Substitutions in a nanobody against pyridoxine/pyridoxamine 5'-phosphate oxidase

The target is pyridoxine/pyridoxamine 5'-phosphate oxidase from Alphaproteobacteria.

Target sequence: MNNYQGFNKIELSASDPIDLFCNWFEEAKLKEINDPDAMALATVDRNDAPNIRMVLVKKIDHGLVFFTNKDSQKGSEIALNKNAALCFHWKSIRKQVRFRGPVSMIKAEESDEYFHTRPRGSRIGAIVSKQSSTLKSQQQFADEYKSFEESMQGKEIIRPDYWVGYRLEPVEVEFWLNSEFRLHQRMRFSKINKNWEREFLYP

Starting nanobody, numbered sequentially: QVQLVESGGGLVQAGGSLRLSCAASGFTIRGGFLAWYRQAPGKEREWVAAITSRDGTLKYADSVKGRFTISRDNAKNTVYLQMNSLKPEDTAVYYCYVLRGWLYWGQGTQVTVSA

Backbone model:
């Protein structure tokens, strides 16, 4: 049986890589066992060394939006160097998408809007969590969560100013498609003068 | 003000039917990716049915094909799941999901199918 598979006509006709990404993301939502919205976020620290961790995409528009504590290690790194990358790897459908581009903080109103859509427990967790800080035990976090929840009983949980959204606006997007004999198909879009130019890459 | 609200869940005997509704407010579902997921106690959340954003293609998990039908009414800004020939294994909390810029989740509605 022939296992070879290339990009189809719809994929080859795509002019905006974010639209193609959305098609693949929808496929991933149907077939990926866990967390199709998880993406690796690569940042550059003050010593020009790379750093990486997983975040969740929360909005897809002219870029990809994620939320974090601006005072975390990743937030501090973004403040120093706006250049970042995102990578989705959907193992169940054997596809990858990589984004490269500058990251900027989204408007506070947009962050407020999203924060208030979250369940109350998640909003409490966002306030209590001290990302990148050390923790003596899992019990310490649980105790802090419970204490804060009790202190705020009956009160509105509003977005803390350190919990912010960031948008990566891609200037480069690459699609990777598994193929037989490790002849993986790669298609890269590069933004040139506000237009996308597409090229195929060797495996 | 932005939310998805599911309704129509409840208790039903095996072989029965239910219709779930998911009303969106604060944004339009038109042109979005629309889906239903479910989660039984102690199990992972799993996809049930979807309408693709590009061409409106209807997709179903193998476990529900022929029994469930997803649909939408753009004028009412609502997504539906018609569930027929219900089985005890369909017992779960059902969640509405919409991808329309933001990734929206509903709060869930309980469906319980008794033997």
């Amino acid at each position: 049986m022939n296992n070879y598979q290339g990009f189809n006509k719809i994929e080859l006709s795509a002019s905006d890589p974010i639209d193609l990404f959305c098609n693949w993301f929808e496929e991933a939502k149907l077939k990926e066992i866990n967390d199709p919205d998880a993406m690796a976020l690569a940042t550059v620290d003050r010593n020009d060394a790379p750093n990486i961790r997983m975040v969740l995409v929360k909005k897809i528009d002219h870029g990809l939006v994620f939320f974090t504590n601006k005072d975390s290690q990743k937030g501090s790194e973004i403040a120093l160097n706006k250049n970042a990358a995102l990578c989705f790897h959907w193992k169940s459908i054997r596809k990858q998408v990589r984004f490269r581009g500058p990251v900027s903080m989204i408007k506070a109103e947009e962050s407020d809007e999203y924060f208030h859509t979250r369940p109350r427990g998640s909003r409490i967790g966002a306030i209590v969590s001290k990302q990148s800080s050390t923790l003596k035990s899992q019990q310490q976090f649980a105790d802090e969560y419970k204490s804060f929840e009790e202190s705020m009983q009956g009160k509105e949980i509003i977005r803390p100013d350190y919990w912010v959204g960031y948008r990566l606006e891609p200037v480069e997007v690459e699609f990777w498609l598994n193929s037989e004999f490790r002849l993986h198909q790669r298609m890269r879009f590069s933004k040139i003068n506000k237009n996308w130019e597409r090229e195929f890459l060797y495996p | 003000q932005v939310q998805l609200v599911e309704s129509g869940g409840g208790l039903v005997q095996a072989g029965g039917s239910l219709r779930l509704s998911c009303a969106a407010s604060g944004f339009t579902i038109r042109g979005g990716f629309l889906a239903w997921y479910r989660q039984a106690p102690g199990k992972e959340r799993e996809w049930v049915a979807a309408i693709t954003s590009r061409d409106g293609t209807l997709k179903y998990a193998d476990s529900v094909k022929g029994r469930f039908t997803i649909s939408r009414d753009n004028a009412k800004n609502t997504v539906y799941l018609q569930m027929n020939s219900l089985k005890p294994e369909d017992t779960a909390v059902y969640y509405c999901y919409v991808l329309r810029g933001w990734l929206y989740w509903g709060q869930g509605t309980q469906v319980t199918v008794s033997a």

All structures and binding effects below were computed with a model, and none were measured.

The first variant, F33Y/G101M, was predicted to weaken binding greatly. In the starting nanobody, Phe33 of CDR1 lay against the target's helical residues Glu26, Lys29 and Leu30, while Gly101 of CDR3 made a backbone hydrogen bond with target Ile60. The variant could not be placed reliably on the target, so neither the added hydroxyl nor the new methionine could be singled out.

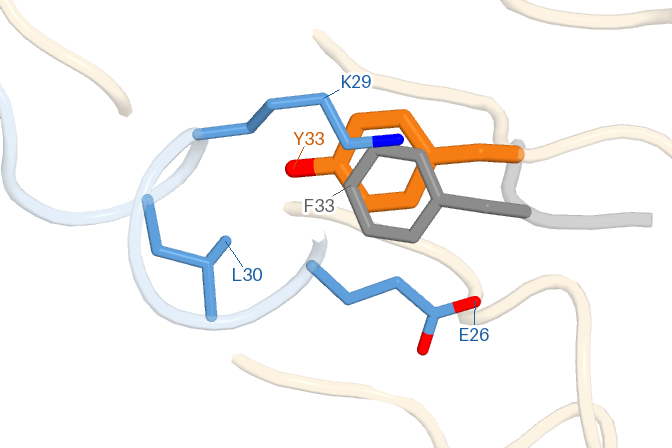
F33Y near target Glu26, Lys29 and Leu30, with the old side chain gray, the new one orange and target residues blue. Each close-up shows one of several predicted models, with close polar atoms joined by dashes; some don't hold up in repeat predictions, and the text doesn't count them.

With G101M/L103F, predicted affinity fell far below that of the start. Leu103 in CDR3 had rested on target Phe25, Val57 and Lys58 and hydrogen-bonded to the Lys58 backbone. A rigid ring might fit that spot poorly, but no dependable complex emerged to show it, and position 101 had also changed.

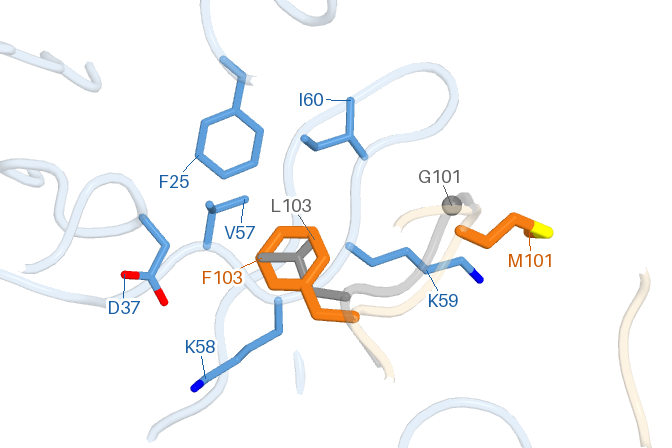
G101M/L103F near target Phe25, Val57, Lys58, Lys59 and Ile60.

G101M alone gave a large predicted loss, again without a settled binding mode. Glycine allows backbone angles that other residues strain to reach, so in this version of CDR3 a side chain may have disturbed the pairing with target Ile60.

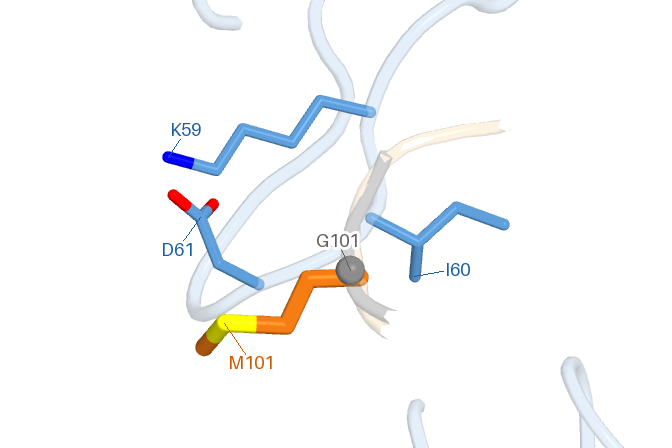
G101M beside target Lys59, Ile60 and Asp61.

A50M/S53Q/G101Y was computed to be strongly unfavorable. In CDR2, Ala50 had only grazed target Leu30, while Ser53 had hydrogen-bonded to target Glu26 through both backbone and side chain. All three replacements added bulk, which may have crowded the interface, but the model's placement was too uncertain to say where.

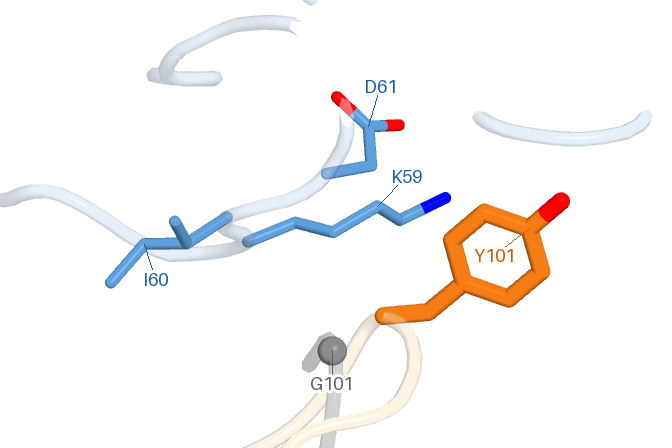
G101Y beside target Lys59, Ile60 and Asp61.

Predicted affinity rose with L99W/G101M/L103M, which became the best design so far. Leu99 in CDR3 had touched only target Phe25, whereas Trp99 spread across Cys22, Phe25, Glu26, Lys29 and Ile60, bridging a helix and a strand. Met101 kept the backbone bond to Ile60 and added contact with target Lys59. Met103 retained the leucine's contacts and reached Ile60 too. Elsewhere, nanobody Arg54 gained a hydrogen bond to target Asn23, and nanobody Tyr104 met target Thr117.

The broad indole and flexible methionines probably covered this largely nonpolar patch more fully. Since G101M had been unfavorable alone, its effect evidently depended on its neighbors, and the credit belonged to the combination.

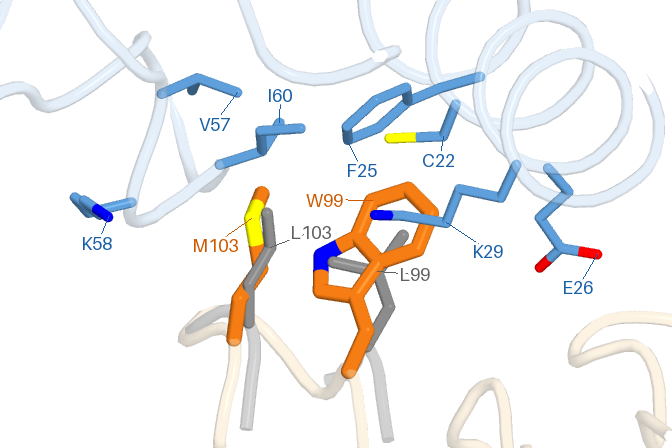
L99W and L103M among target Cys22, Phe25, Glu26, Lys29, Val57, Lys58 and Ile60.

Built on that design, F33G/R54E/Y104F was expected to be a much weaker binder, and it had no reliable docked position. It removed the ring covering the target helix, the arginine bonded to target Asn23 and the hydroxyl of the tyrosine beside target Thr117. Placing a glutamate near the target's acidic Asp19 and Glu26 may have added repulsion.

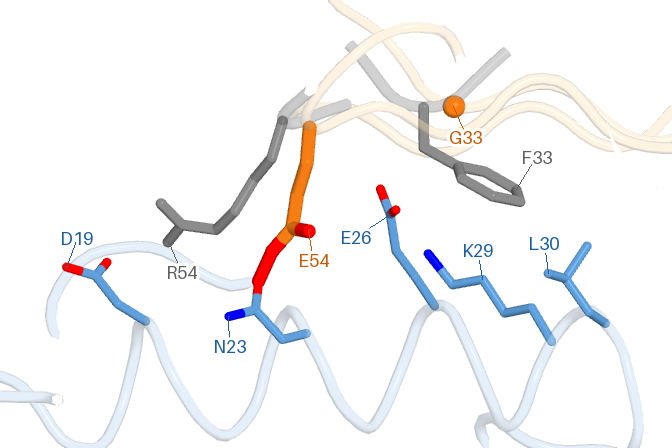
F33G and R54E near target Asp19, Asn23, Glu26, Lys29 and Leu30.

A large predicted loss followed R54L/Y97R/W99F. Tyr97 in CDR3 had both leaned on and hydrogen-bonded to target Lys29, and arginine would put a positive charge beside that lysine. Leucine could not replace Arg54's bond to target Asn23, and phenylalanine offered less surface than Trp99. With the complex unresolved, these remained possible reasons only.

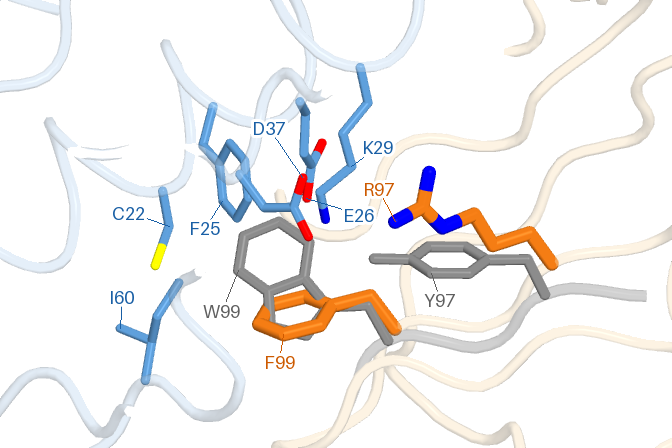
Y97R and W99F near target Cys22, Phe25, Glu26, Lys29 and Ile60.

S53D/K59L sent predicted affinity sharply down and left the nanobody's position uncertain. Aspartate would face target Glu26 with a like charge where Ser53 had donated a hydrogen bond, a plausible cause. However, the nanobody's own Lys59, in CDR2, had been touching target Leu30 and was replaced at the same time.

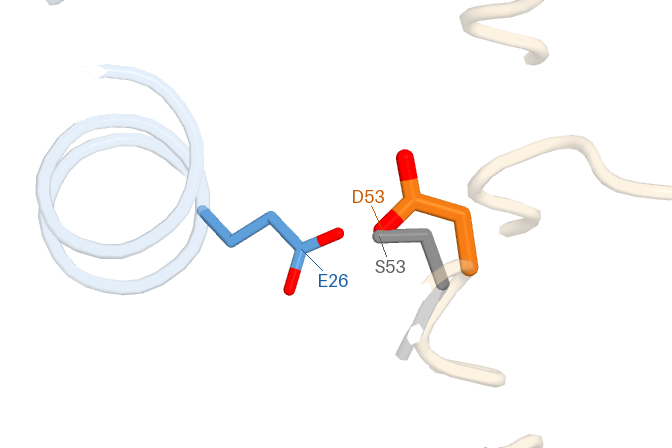
S53D beside target Glu26.

F33L/R54Y/M103L was predicted to weaken binding severely. It took the aromatic ring off the target helix, exchanged the arginine near target Asn23 for a neutral ring, and restored the leucine that had not reached target Ile60 in the starting design. No trustworthy structure was available to separate these effects.

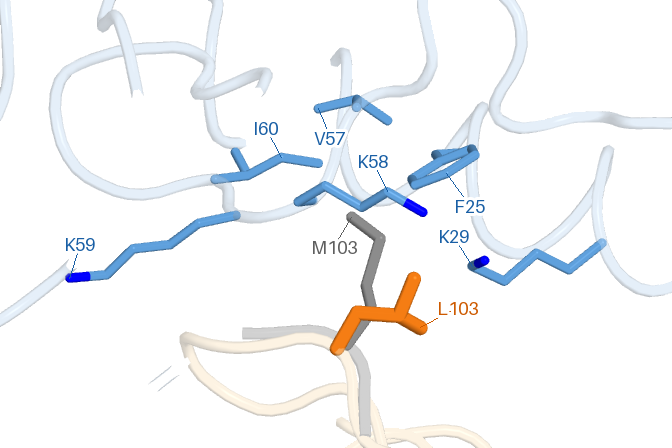
M103L, laid onto the earlier design's pose, near target Phe25, Val57, Lys58 and Ile60.

The combination S53L/Y97W/Y104R was computed to be highly unfavorable, with no clear binding mode. Leucine lacked the hydroxyl that Ser53 had offered target Glu26, and tryptophan lacked the one Tyr97 could offer target Lys29. Arginine also replaced the ring beside target Thr117. Lost polar pairings may have outweighed any added nonpolar surface.

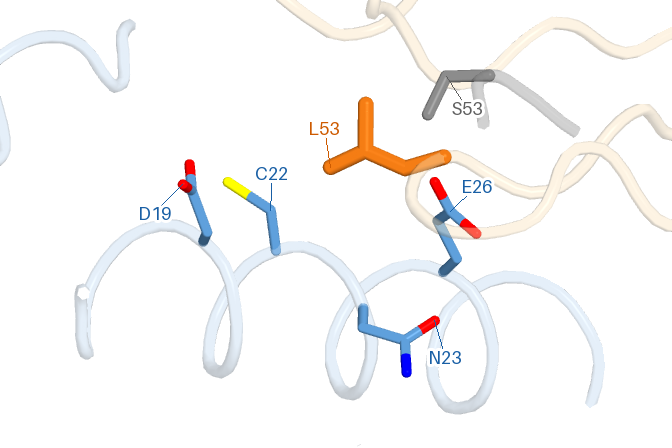
S53L near target Asp19, Cys22, Asn23 and Glu26.

For F33Y/Y97L, predicted affinity dropped steeply, and the model could not settle on a complex. Both nanobody positions had flanked target Lys29. Tyrosine preserved the ring at 33, whereas leucine gave up both ring and hydroxyl at 97, making it the likelier culprit, though this pair could not prove it.

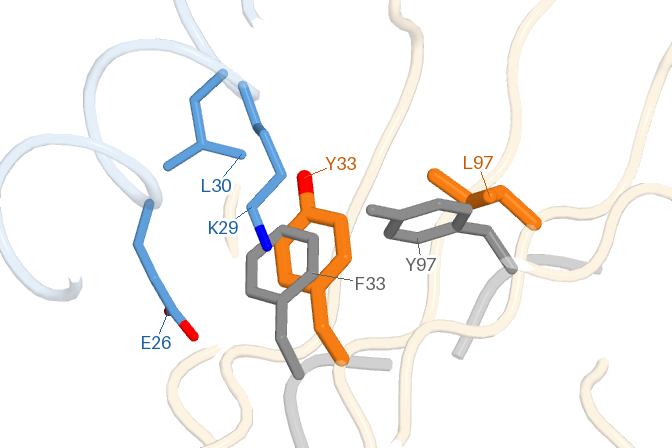
F33Y/Y97L around target Glu26, Lys29 and Leu30.

M101G/M103P was a predicted loss, milder than the preceding ones. Gly101 only brushed target Lys58 and Lys59, and the backbone bond to Ile60 disappeared. Pro103 touched target Lys58 and Tyr114 but lost Phe25, Val57, Ile60 and the backbone bond to Lys58. Trp99 shifted from target Cys22 and Glu26 toward Val57 and Lys58, and Tyr97 lost its hydrogen bond to Lys29. Proline has no backbone NH to donate, and glycine had paired with Ile60 in the starting design, so the proline probably pulled the loop out of alignment.

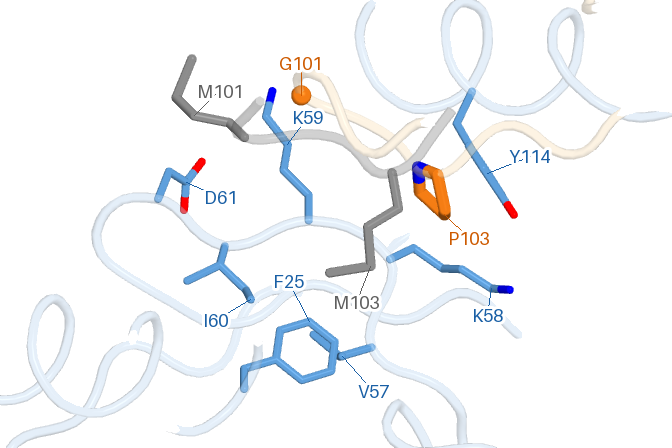
M101G/M103P near target Phe25, Val57, Lys58, Lys59, Ile60 and Tyr114.

F33Y by itself was predicted to strengthen binding and was carried forward. Tyr33 covered target Glu26, Lys29 and Leu30 just as phenylalanine had, and the backbone of nanobody Met103 gained a hydrogen bond to target Tyr114. The new hydroxyl made no hydrogen bond to the target, so the local contacts did not explain the gain. The result did suggest that the earlier losses involving F33Y came from its partners, G101M and Y97L.

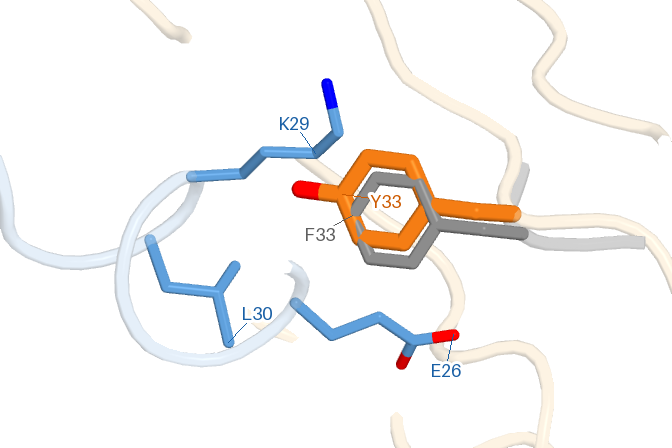
F33Y against target Glu26, Lys29 and Leu30.

S53Y/W99Y was expected to bind far more weakly than the new best design so far, and its placement was unreliable. A large ring replaced the small serine bonded to target Glu26, while a smaller, more polar ring replaced the tryptophan spanning target Cys22 to Ile60. Either could have spoiled the fit.

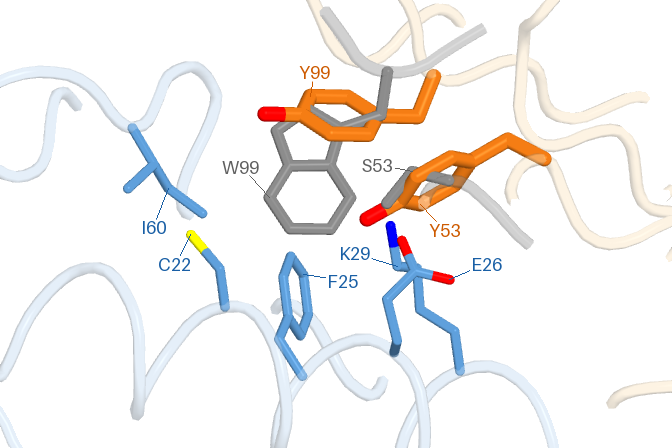
S53Y/W99Y near target Cys22, Phe25, Glu26, Lys29 and Ile60.

The single substitution Y33R produced a large predicted loss and no credible complex. Arginine might in principle have paired with target Glu26, but it would also sit by the positive Lys29 and remove the ring lying along the helix. That ring appeared to matter more than a possible salt bridge.

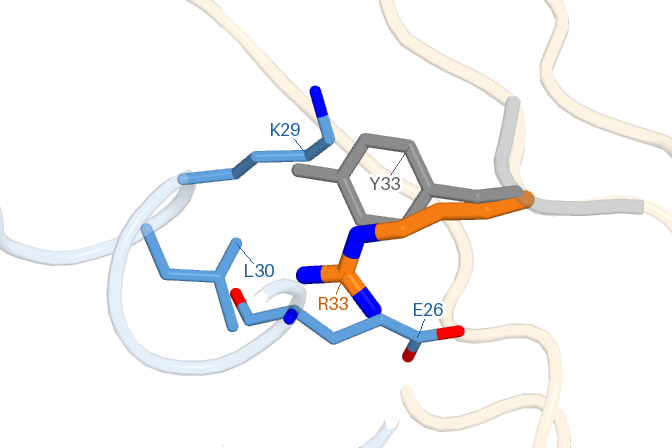
Y33R, laid onto the earlier design's pose, near target Glu26, Lys29 and Leu30.

G32A/T52P was computed to be favorable and became the best design so far. Position 32 in CDR1 had no consistent contact with the target before or after, and Pro52 in CDR2 only skimmed target Glu26 and Leu30, as threonine had. Framework Val2 lost its contact with target Glu113. Nothing in these contacts accounted for the gain. Both substitutions restrict the backbone, so they may have steadied the loops carrying Tyr33 and Ser53.

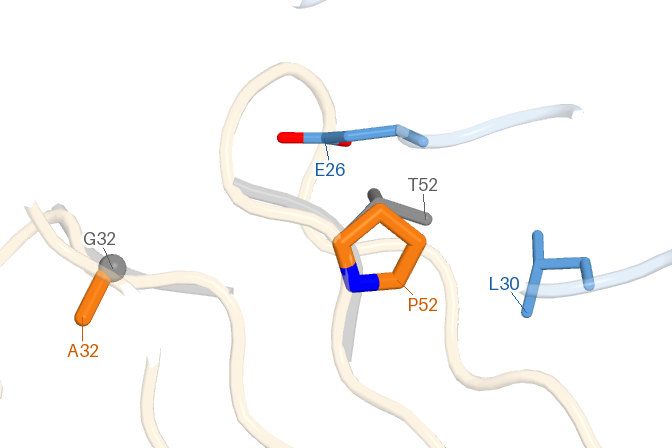
G32A/T52P near target Glu26 and Leu30.

On this background, Y97S lowered predicted affinity drastically and left no well-defined complex. Serine kept a hydroxyl but was presumably too short to reach target Lys29, and it had no ring to lay against the lysine. This isolated substitution supported the suspicion raised by the arginine, tryptophan and leucine variants that the site needed tyrosine's particular shape and polarity.

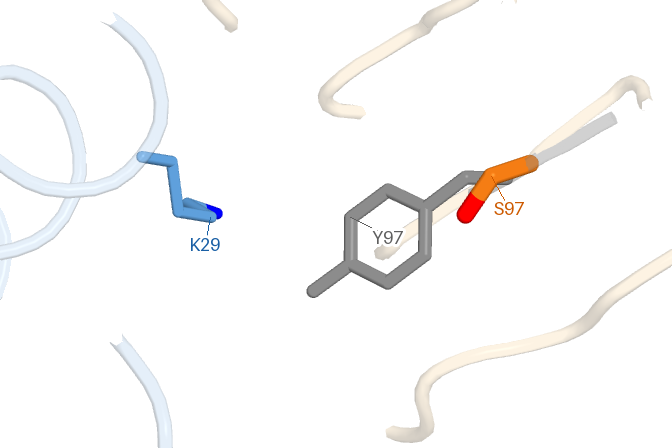
Y97S beside target Lys29.

Y33K was predicted to weaken binding greatly, and the nanobody again could not be positioned with confidence. Tyr33 had rested on target Glu26 and Lys29. As with arginine, a flexible, positive side chain was apparently a poor substitute for a ring next to the target's lysine.

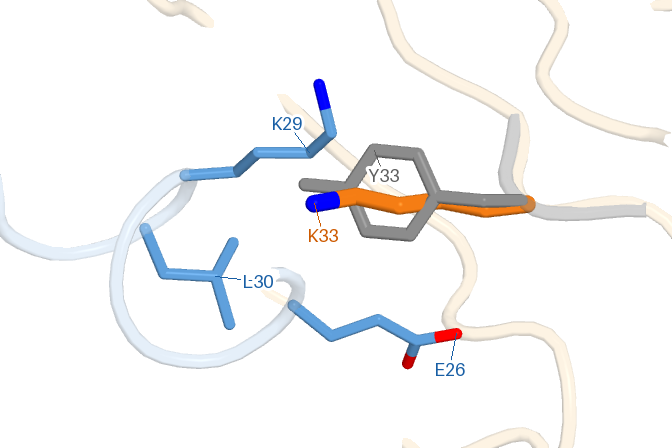
Y33K, laid onto the earlier design's pose, near target Glu26, Lys29 and Leu30.

The best design overall carried G32A/F33Y/T52P/L99W/G101M/L103M. It had a confidently modelled interface and was expected to be a much stronger binder than the start.

Final sequence: QVQLVESGGGLVQAGGSLRLSCAASGFTIRGAYLAWYRQAPGKEREWVAAIPSRDGTLKYADSVKGRFTISRDNAKNTVYLQMNSLKPEDTAVYYCYVWRMWMYWGQGTQVTVSA

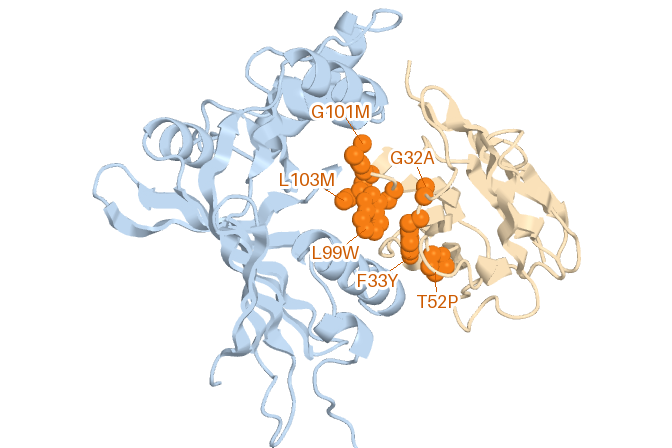
The final complex, with the target pale blue, the nanobody pale orange and side chains that differ from the start as orange spheres.

Overall, the predictions favored a CDR3 that paired its backbone with the target strand, from nanobody position 101 to Ile60 and from 103 to Lys58, while covering the nearby nonpolar surface. The preferred set was Trp99, Met101 and Met103, with the tryptophan reaching target Cys22, Phe25 and Ile60. Nanobody Trp102, never varied, lay against target Lys58, Lys59, Val65, Phe67, Glu110 and Tyr114, and Tyr104 covered target Tyr114 and Thr117.

Along the target helix, the predictions favored tyrosines at nanobody positions 33 and 97 flanking Lys29, and a small hydrogen-bond donor at 53 for Glu26. Arg54 bonded to target Asn23 and, in the final model, formed a salt bridge with Asp19. Positions 53 and 54 were only changed alongside others, so those preferences were less certain. Ala32 and Pro52 were favorable as a pair despite little direct contact.

The clearest things to avoid, by these predictions, were a positive charge at 33, serine at 97 and G101M without the accompanying CDR3 substitutions. Acidic residues at 53 or 54, bulk at 53, smaller rings at 99 and proline at 103 also looked unfavorable, though each was tested only in combination.